The target was an acylphosphatase from Gammaproteobacteria, a small enzyme that hydrolyses acyl phosphates. The site addressed by the binder, a helical miniprotein of 87 residues, consisted of one face of a helix and the strands beside it.

Target sequence: MKVCGLRVVGCVQGVGFRLATQDKARALGVLGWVRNLADGSVEVRARGPSQSVDQLIAWLWQGPPTAKVHAVQETDSAGDDYSGREAFVIR

Starting binder sequence: SPNLNEIMKNRMAKNFAGSPKLAKLGEEMAEEMKKVEPSDALRAFMKVMTDHYEIFIAGDPKESEKEKEKKLAKEIKKAIKKLKKLQ

Backbone model:
Amino acid sequence: MKVCGLRVVGCVQGVGFRLATQDKARALGVLGWVRNLADGSVEVRARGPSQSVDQLIAWLWQGPPTAKVHAVQETDSAGDDYSGREAFVIR
Amino acid sequence: SPNLNEIMKNRMAKNFAGSPKLAKLGEEMAEEMKKVEPSDALRAFMKVMTDHYEIFIAGDPKESEKEKEKKLAKEIKKAIKKLKKLQ
């Protein structure tokens, strides 16, 4: 099992990114959540089998075709809120 | 896995296409990534692509393209060395 936090930087808000991330994560069996941040980036928390989480991370570098992803950066996920424990959700 | 490595290889090729030096190093790195555990390959990829972002996109606009290329090439060489050590 792998748990990680990620910050997605680029043209990633207002382009269907959060919905696409939810769809991809659910297809992979990854739990957690995605939300917009005030600085224009998107924050992702992911929990699941290591292979599935790694596939989600790689996909985030691509995103949906309407997005332009500049970077995906690992963040500290310790002590985060427990939303997305039973399904991947948008916050 | 082959799908994960293909995604990472293609993204490096895209980002490094404007520099023959970086493109060559990226291809070498992609070859070494196939030889380690997928999670280790992903970690190396994330580090190098974050370095690319920090140097070329979020970096000092007064820094020359040649100097930015030199800085990133150094980081890719470090990543290749680490990947070889994990084999």
């Amino acid at each position: 099992m792998k748990v990680c936090g990620l910050r997605v930087v680029g043209c990633v808000q207002g382009v269907g990114f959060r919905l696409a991330t939810q769809d991809k994560a659910r297809a992979l069996g990854v739990l957690g959540w995605v939300r917009n941040l005030a600085d224009g980036s998107v924050e992702v928390r992911a929990r699941g089998p290591s292979q599935s989480v790694d596939q989600l991370i790689a996909w985030l570098w691509q995103g949906p075709p309407t997005a332009k992803v500049h970077a995906v950066q690992e963040t500290d996920s310790a002590g985060d809120d427990y939303s997305g424990r039973e399904a991947f959700v948008i916050r | 896995s082959p799908n994960l490595n293909e995604i990472m290889k293609n993204r490096m090729a895209k980002n490094f296409a404007g520099s023959p030096k970086l493109a060559k190093l990226g291809e070498e790195m992609a070859e070494e990534m196939k030889k380690v555990e997928p999670s280790d390959a992903l970690r190396a990829f994330m580090k190098v692509m974050t370095d690319h972002y920090e140097i070329f996109i979020a970096g000092d606009p007064k820094e020359s393209e040649k100097e930015k290329e030199k800085k990133l090439a150094k980081e890719i060489k470090k990543a290749i060395k680490k990947l070889k050590k994990l084999q």

All structures were computed, and each statement about binding is a prediction drawn from a modelled interface rather than a measurement.

In the starting design, the binder's first helix placed Leu4 against target Asp54 and Ile7 against target Ala58, while Arg11 hydrogen-bonded to the target backbone. From the third helix, Leu42 met target Asp54 and Ile57, and Phe45, Met46 and Met49 gathered around target Trp61. Further along, binder Tyr53 and Ile57 lay against the target strands.

The mutation L4M, in the binder's first helix, improved the modelled interface. Leucine had touched only target Asp54, whereas methionine also lay against Gln55 and Ala58. Its longer, unbranched and uncharged side chain probably followed the surface of the target helix more easily. This mutant became the best design so far.

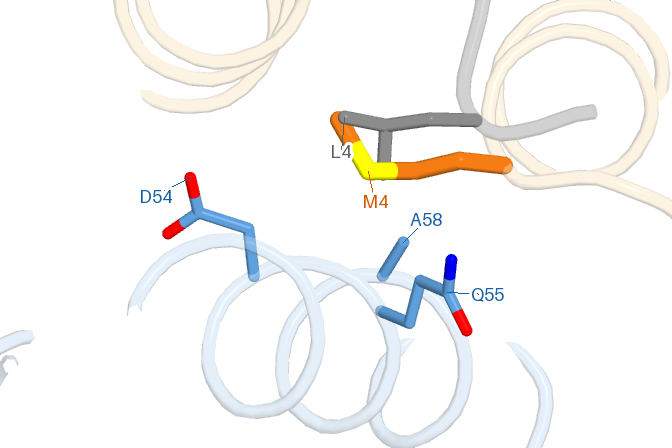
L4M beside target Asp54, Gln55 and Ala58, with the old side chain in gray, the new one in orange and target residues in blue. The close-ups each come from a single predicted structure, whose polar contacts are dashed; the text follows the consensus of the predictions, so the two can differ.

With M46Y in the third helix, the design ranked far lower. Met46 had rested on target Ile57 and Trp61. Tyrosine kept Trp61, reached Val72, Gln73 and Glu74, and hydrogen-bonded to the backbone of Val72 and Glu74, but it left Ile57. Binder Leu42 also gained target Ala58. The added contacts apparently could not offset the cost of fitting a rigid, polar-tipped ring between helix and strand.

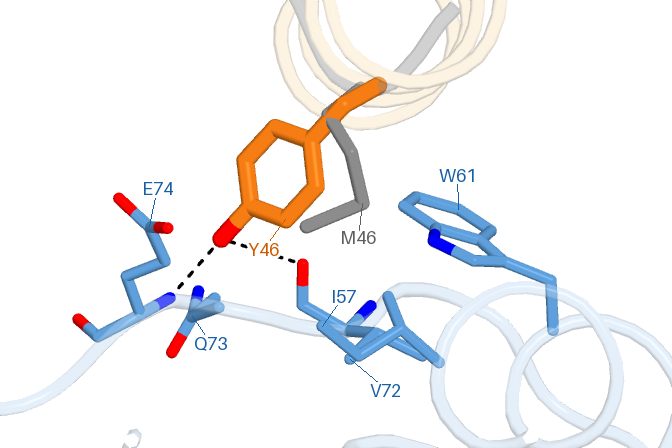
M46Y with target Ile57, Trp61, Val72, Gln73 and Glu74.

I7D caused the modelled interface to deteriorate sharply. Binder Ile7 had only grazed target Ala58, Trp59 and Gln62, yet the mutant could not be placed on the target with confidence. A carboxylate may have been costly beside this partly nonpolar surface, and aspartate may also have destabilised the first helix.

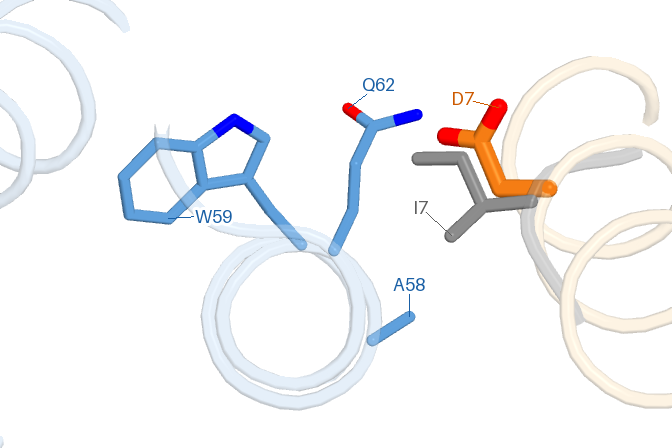
I7D laid onto the earlier design's pose, with target Ala58, Trp59 and Gln62.

The L42K mutant ranked far below the best design so far. Lysine formed salt bridges with target Asp54 and Glu74, but it gave up leucine's contact with target Ile57 and brought its positive charge close to target Lys2. The ion pairs were probably poor compensation for that repulsion and the lost hydrophobic packing.

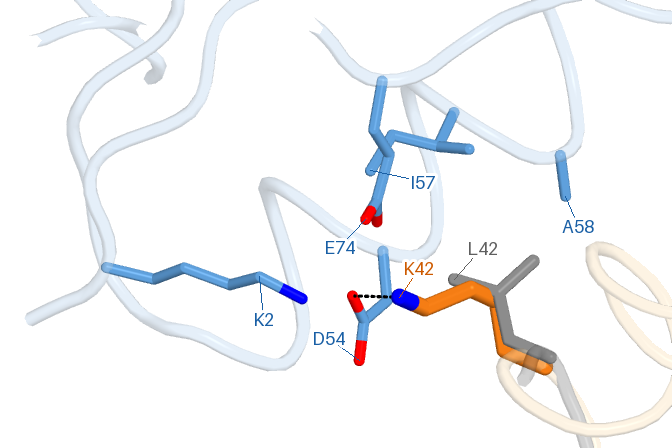
L42K among target Lys2, Asp54, Ile57, Ala58 and Glu74.

F45Y lowered the ranking. Both rings packed from the third helix against target Trp61, so the contacts did not explain the difference. One possibility is that the added hydroxyl was partly shielded from water without finding a hydrogen-bond partner.

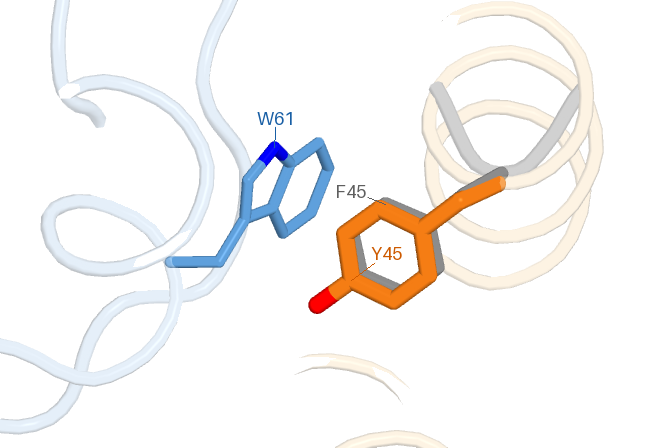
F45Y next to target Trp61.

After M49F, the modelled interface deteriorated greatly. Binder Met49 had lain against target Trp61, and with phenylalanine there no reliable arrangement of the complex emerged. Both residues are hydrophobic, which suggested a problem of shape: methionine can bend around an indole ring where a rigid phenyl group may not fit.

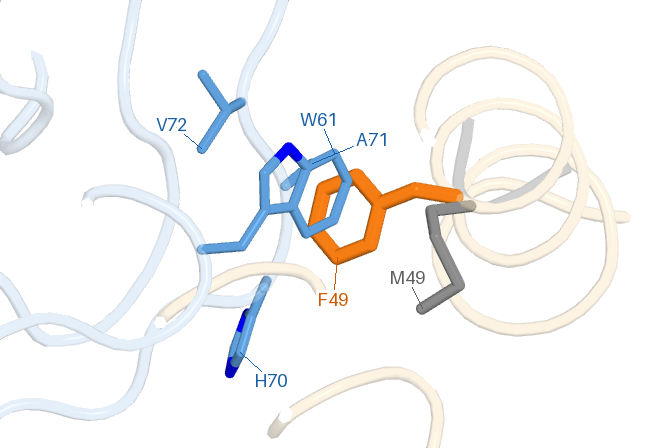
M49F superimposed on the earlier design's pose, with target Trp61, His70, Ala71 and Val72.

E28K, in the second helix, ranked far lower. Binder Glu28 had made no persistent contact with the target, yet reversing its charge left the binder's placement uncertain. The contacts offered no explanation, although an effect on the binder's own fold or overall charge was conceivable.

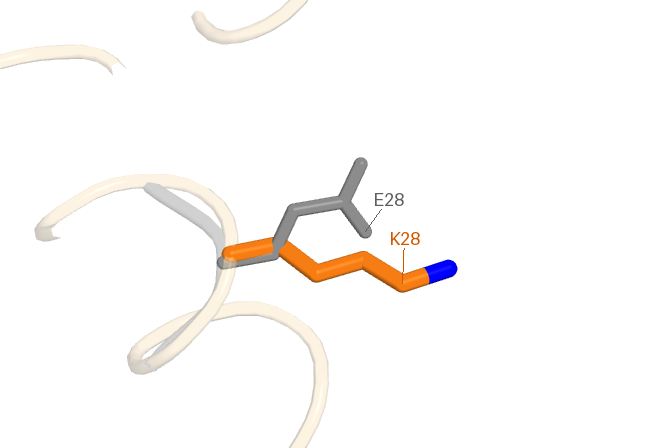
E28K laid onto the earlier design's pose, with no target residue near enough to draw.

I57V left the ranking essentially unchanged and was not retained. The binder's Ile57 had brushed target His70, and the shorter valine made no lasting target contact. This light touch at the edge of the site therefore seemed to contribute little.

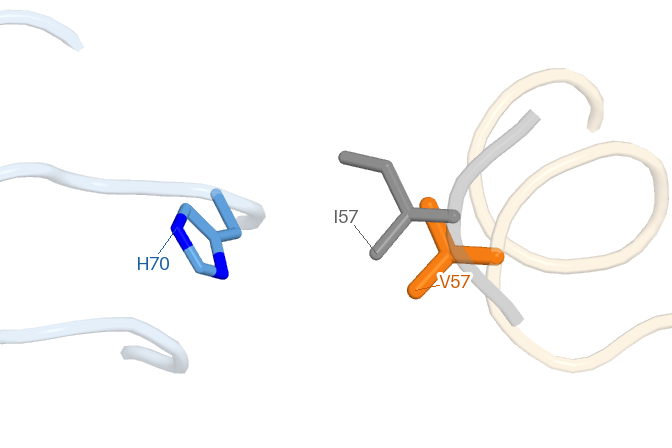
Binder mutation I57V near target His70.

The modelled interface deteriorated severely with F45I. Phenylalanine had packed against target Trp61, whereas the isoleucine mutant had no dependable position on the target. Hydrophobicity alone appeared insufficient here, perhaps because a short, branched side chain cannot offer tryptophan the broad surface of an aromatic ring.

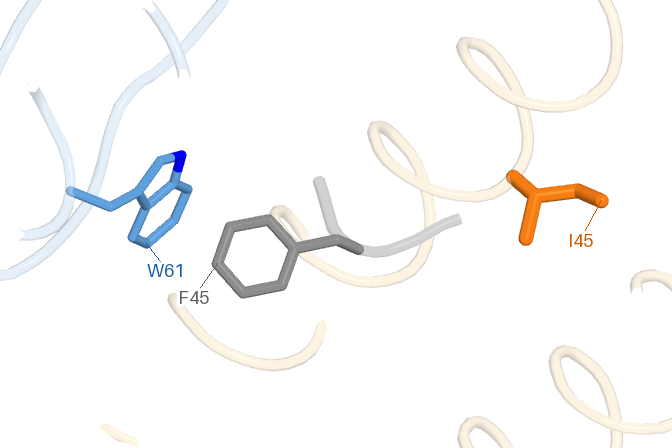
F45I overlaid on the earlier design's pose, beside target Trp61.

M46D ranked lower than the best design so far. Aspartate exchanged methionine's packing against target Ile57 and Trp61 for a hydrogen bond to Trp61, while binder Leu42 picked up target Ala58. The new bond probably did not repay the loss of nonpolar contact and the placement of a charge in hydrophobic surroundings.

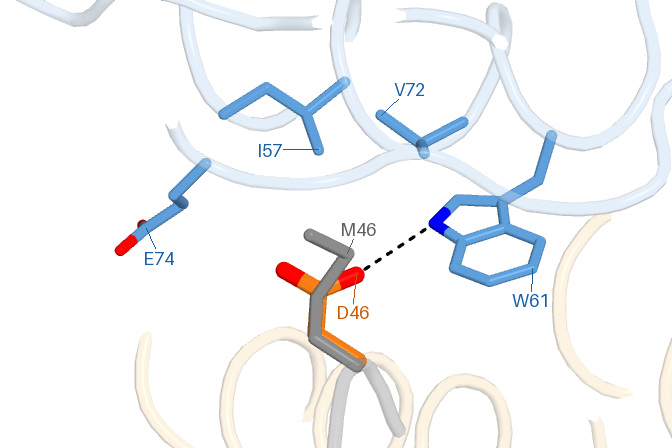
M46D with target Ile57, Trp61, Val72 and Glu74.

With E6K in the first helix, the modelled interface deteriorated. Neither glutamate nor lysine touched the target consistently, and the one contact gained was between binder Leu42 and target Ala58. These contacts left the decline unexplained.

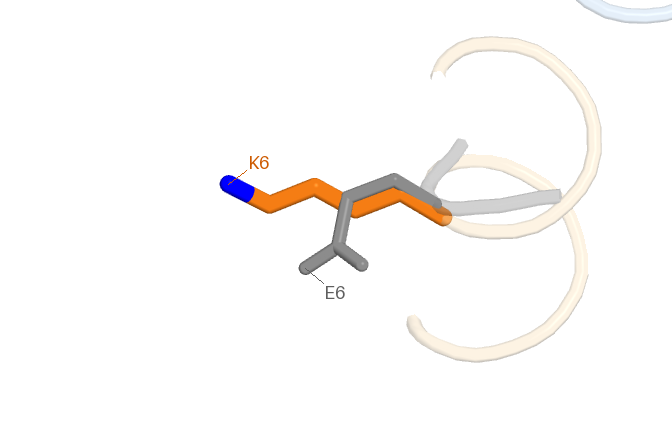
E6K, with no target residue close enough to be shown.

D51A, in the third helix, ranked higher. Neither side chain held a contact with the target. Binder Leu42 gained target Ala58, but that had also happened in lower-ranked mutants and could not by itself account for the result. Alanine favours helices more than aspartate does, so it may have steadied the helix that carried much of the interface. L4M+D51A became the best design so far.

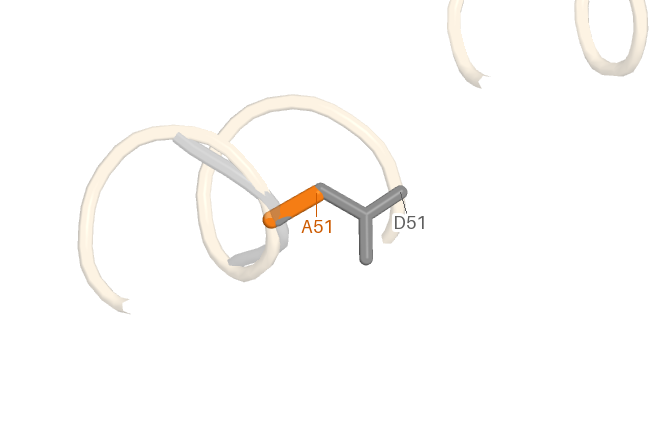
D51A, with no target residue within drawing distance.

On this background, F45E ranked far lower. The aromatic ring that had met target Trp61 was replaced by a flexible, charged side chain, and the complex could no longer be modelled with confidence. Together with the tyrosine and isoleucine mutants, this suggested that position 45 needed to be both aromatic and nonpolar.

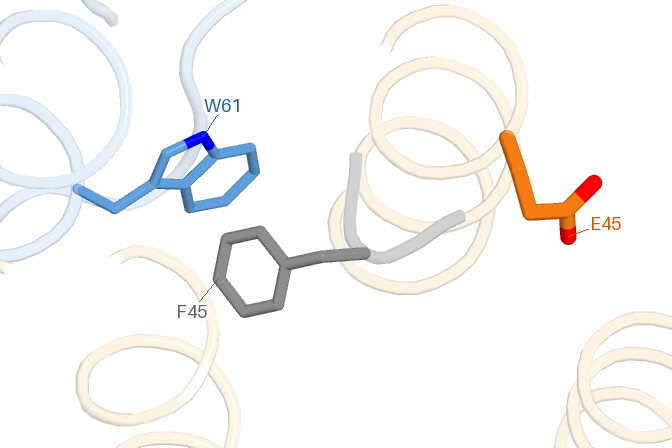
F45E superimposed on the earlier design's pose, with target Trp61.

M4K brought a large deterioration of the modelled interface. Lysine still lay against target Asp54 and Ala58 but lost Gln55, and binder Leu42 parted from target Ala58. Although similar to methionine in length, lysine carried a charge that formed no salt bridge with Asp54 and may have been unfavourable so close to the target surface.

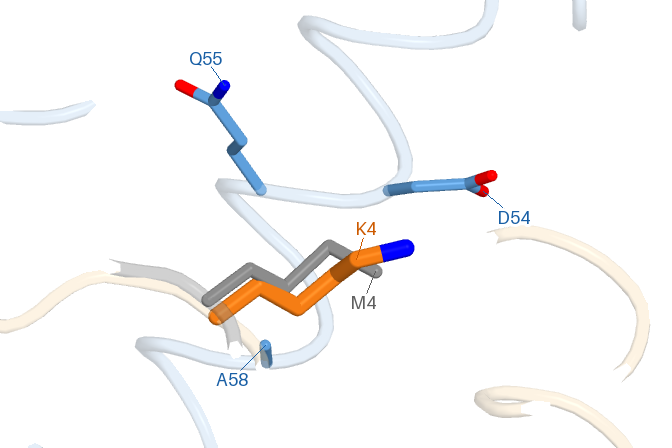
M4K beside target Asp54, Gln55 and Ala58.

The M46F mutant ranked lower. In the best design so far, Met46 touched target Ile57, Trp61 and Val72; phenylalanine kept all of these and added Leu6, Gln73 and Glu74. As with tyrosine, a wider footprint brought no benefit, which suggested that this space suited a flexible chain better than a bulky ring.

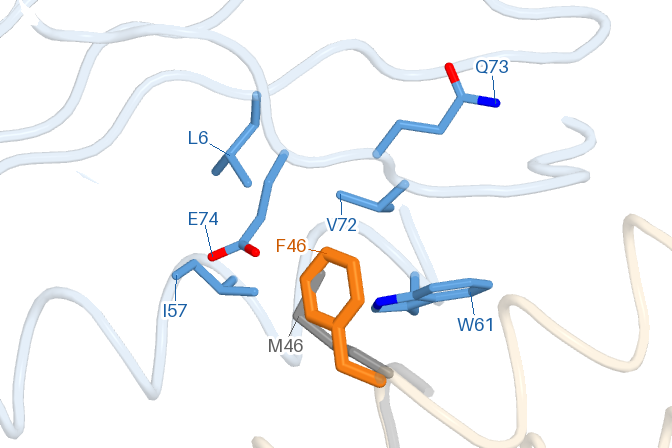
M46F among target Leu6, Ile57, Trp61, Val72, Gln73 and Glu74.

With R11V in the first helix, the modelled interface improved. Arginine had packed against target Trp61 and hydrogen-bonded to the backbone of Trp61 and Val69. Valine gave up those bonds and sat against Trp61 and Gln62, while binder Met8 gained target Ala58 and binder Met46 lost target Val72. The compact side chain may have let the first helix settle more snugly on the target. L4M+R11V+D51A was carried forward as the best design so far.

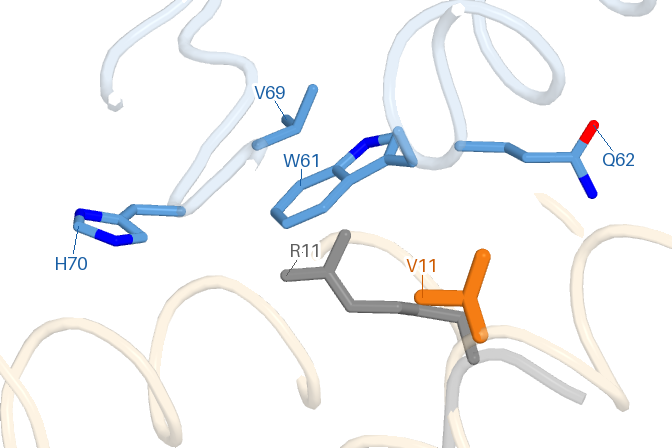
R11V with target Trp61, Gln62, Val69 and His70.

K82E made no appreciable difference to the ranking and was not kept. This position in the binder's fourth helix had no regular contact with the target as either lysine or glutamate, consistent with its tolerance of a charge reversal.

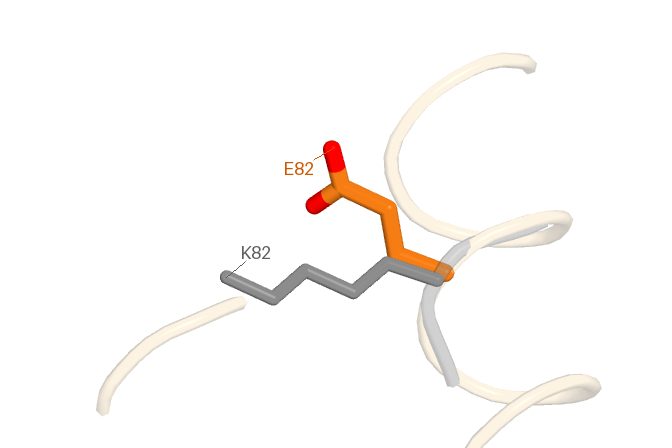
K82E, with no target residue near enough to appear.

M4Q ranked about level with the best design so far, and methionine stayed. Glutamine only skimmed target Asp54, Gln55 and Ala58, where methionine had packed, and binder Met8 lost target Ala58. Given the results with leucine and lysine, a long, unbranched, neutral side chain seemed to matter more here than tight hydrophobic contact.

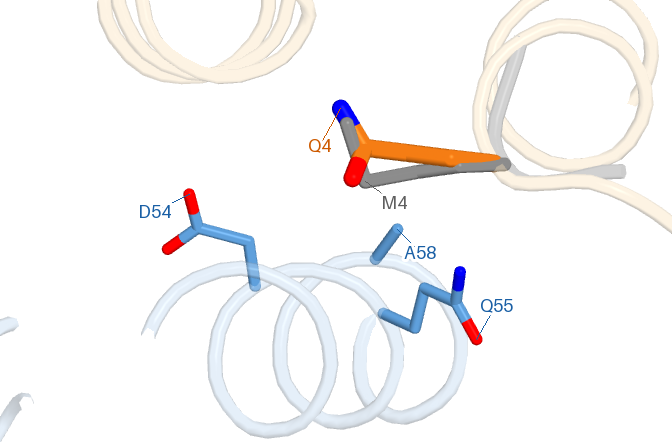
M4Q beside target Asp54, Gln55 and Ala58.

V11W made the modelled interface deteriorate steeply. Tryptophan kept the contact with target Trp61 but traded Gln62 for Val69. Binder Met46 regained target Trp61, while binder Met8 lost target Ala58. Since arginine had also ranked below valine, a large side chain here plausibly hindered the seating of the first helix.

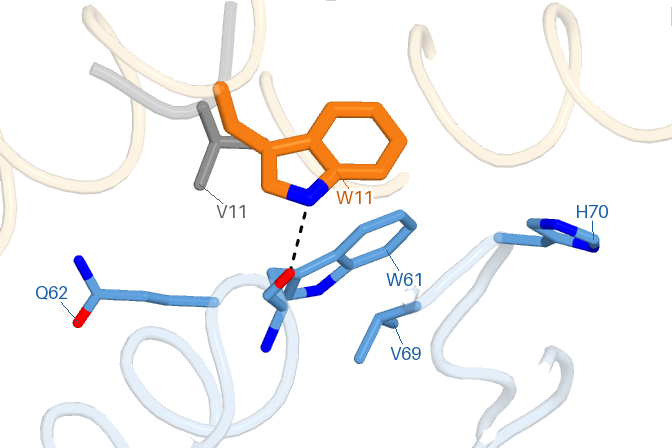
V11W with target Trp61, Gln62, Val69 and His70.

The best design overall was L4M+R11V+D51A, which ranked far higher than the starting design and had a confidently predicted interface.

Its sequence was: SPNMNEIMKNVMAKNFAGSPKLAKLGEEMAEEMKKVEPSDALRAFMKVMTAHYEIFIAGDPKESEKEKEKKLAKEIKKAIKKLKKLQ

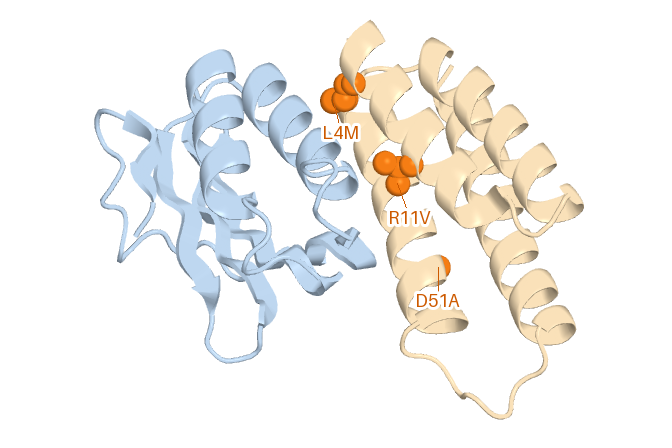
The whole final complex, with the target in pale blue, the binder in pale orange and the side chains that differ from the start as orange spheres.

Taken together, the predictions favoured a binder that surrounded target Trp61 and the adjoining helix face with nonpolar side chains of the appropriate shape. On the binder's third helix, this meant phenylalanine at 45 and flexible methionine at 49 against Trp61, with leucine at 42 and methionine at 46 against target Ile57. Binder Tyr53 covered target Val9, His70 and Ala71, although it was never varied. On the first helix, the predictions preferred a long, neutral residue at 4, isoleucine over aspartate at 7, and compact valine at 11, with Met8 resting on target Ala58. Away from the interface, they favoured alanine at 51 and glutamate over lysine at 6 and 28. They disfavoured charges at 4, 7, 42, 45 and 46 and aromatic rings at 11, 46 and 49, even where these added salt bridges, hydrogen bonds or a broader area of contact.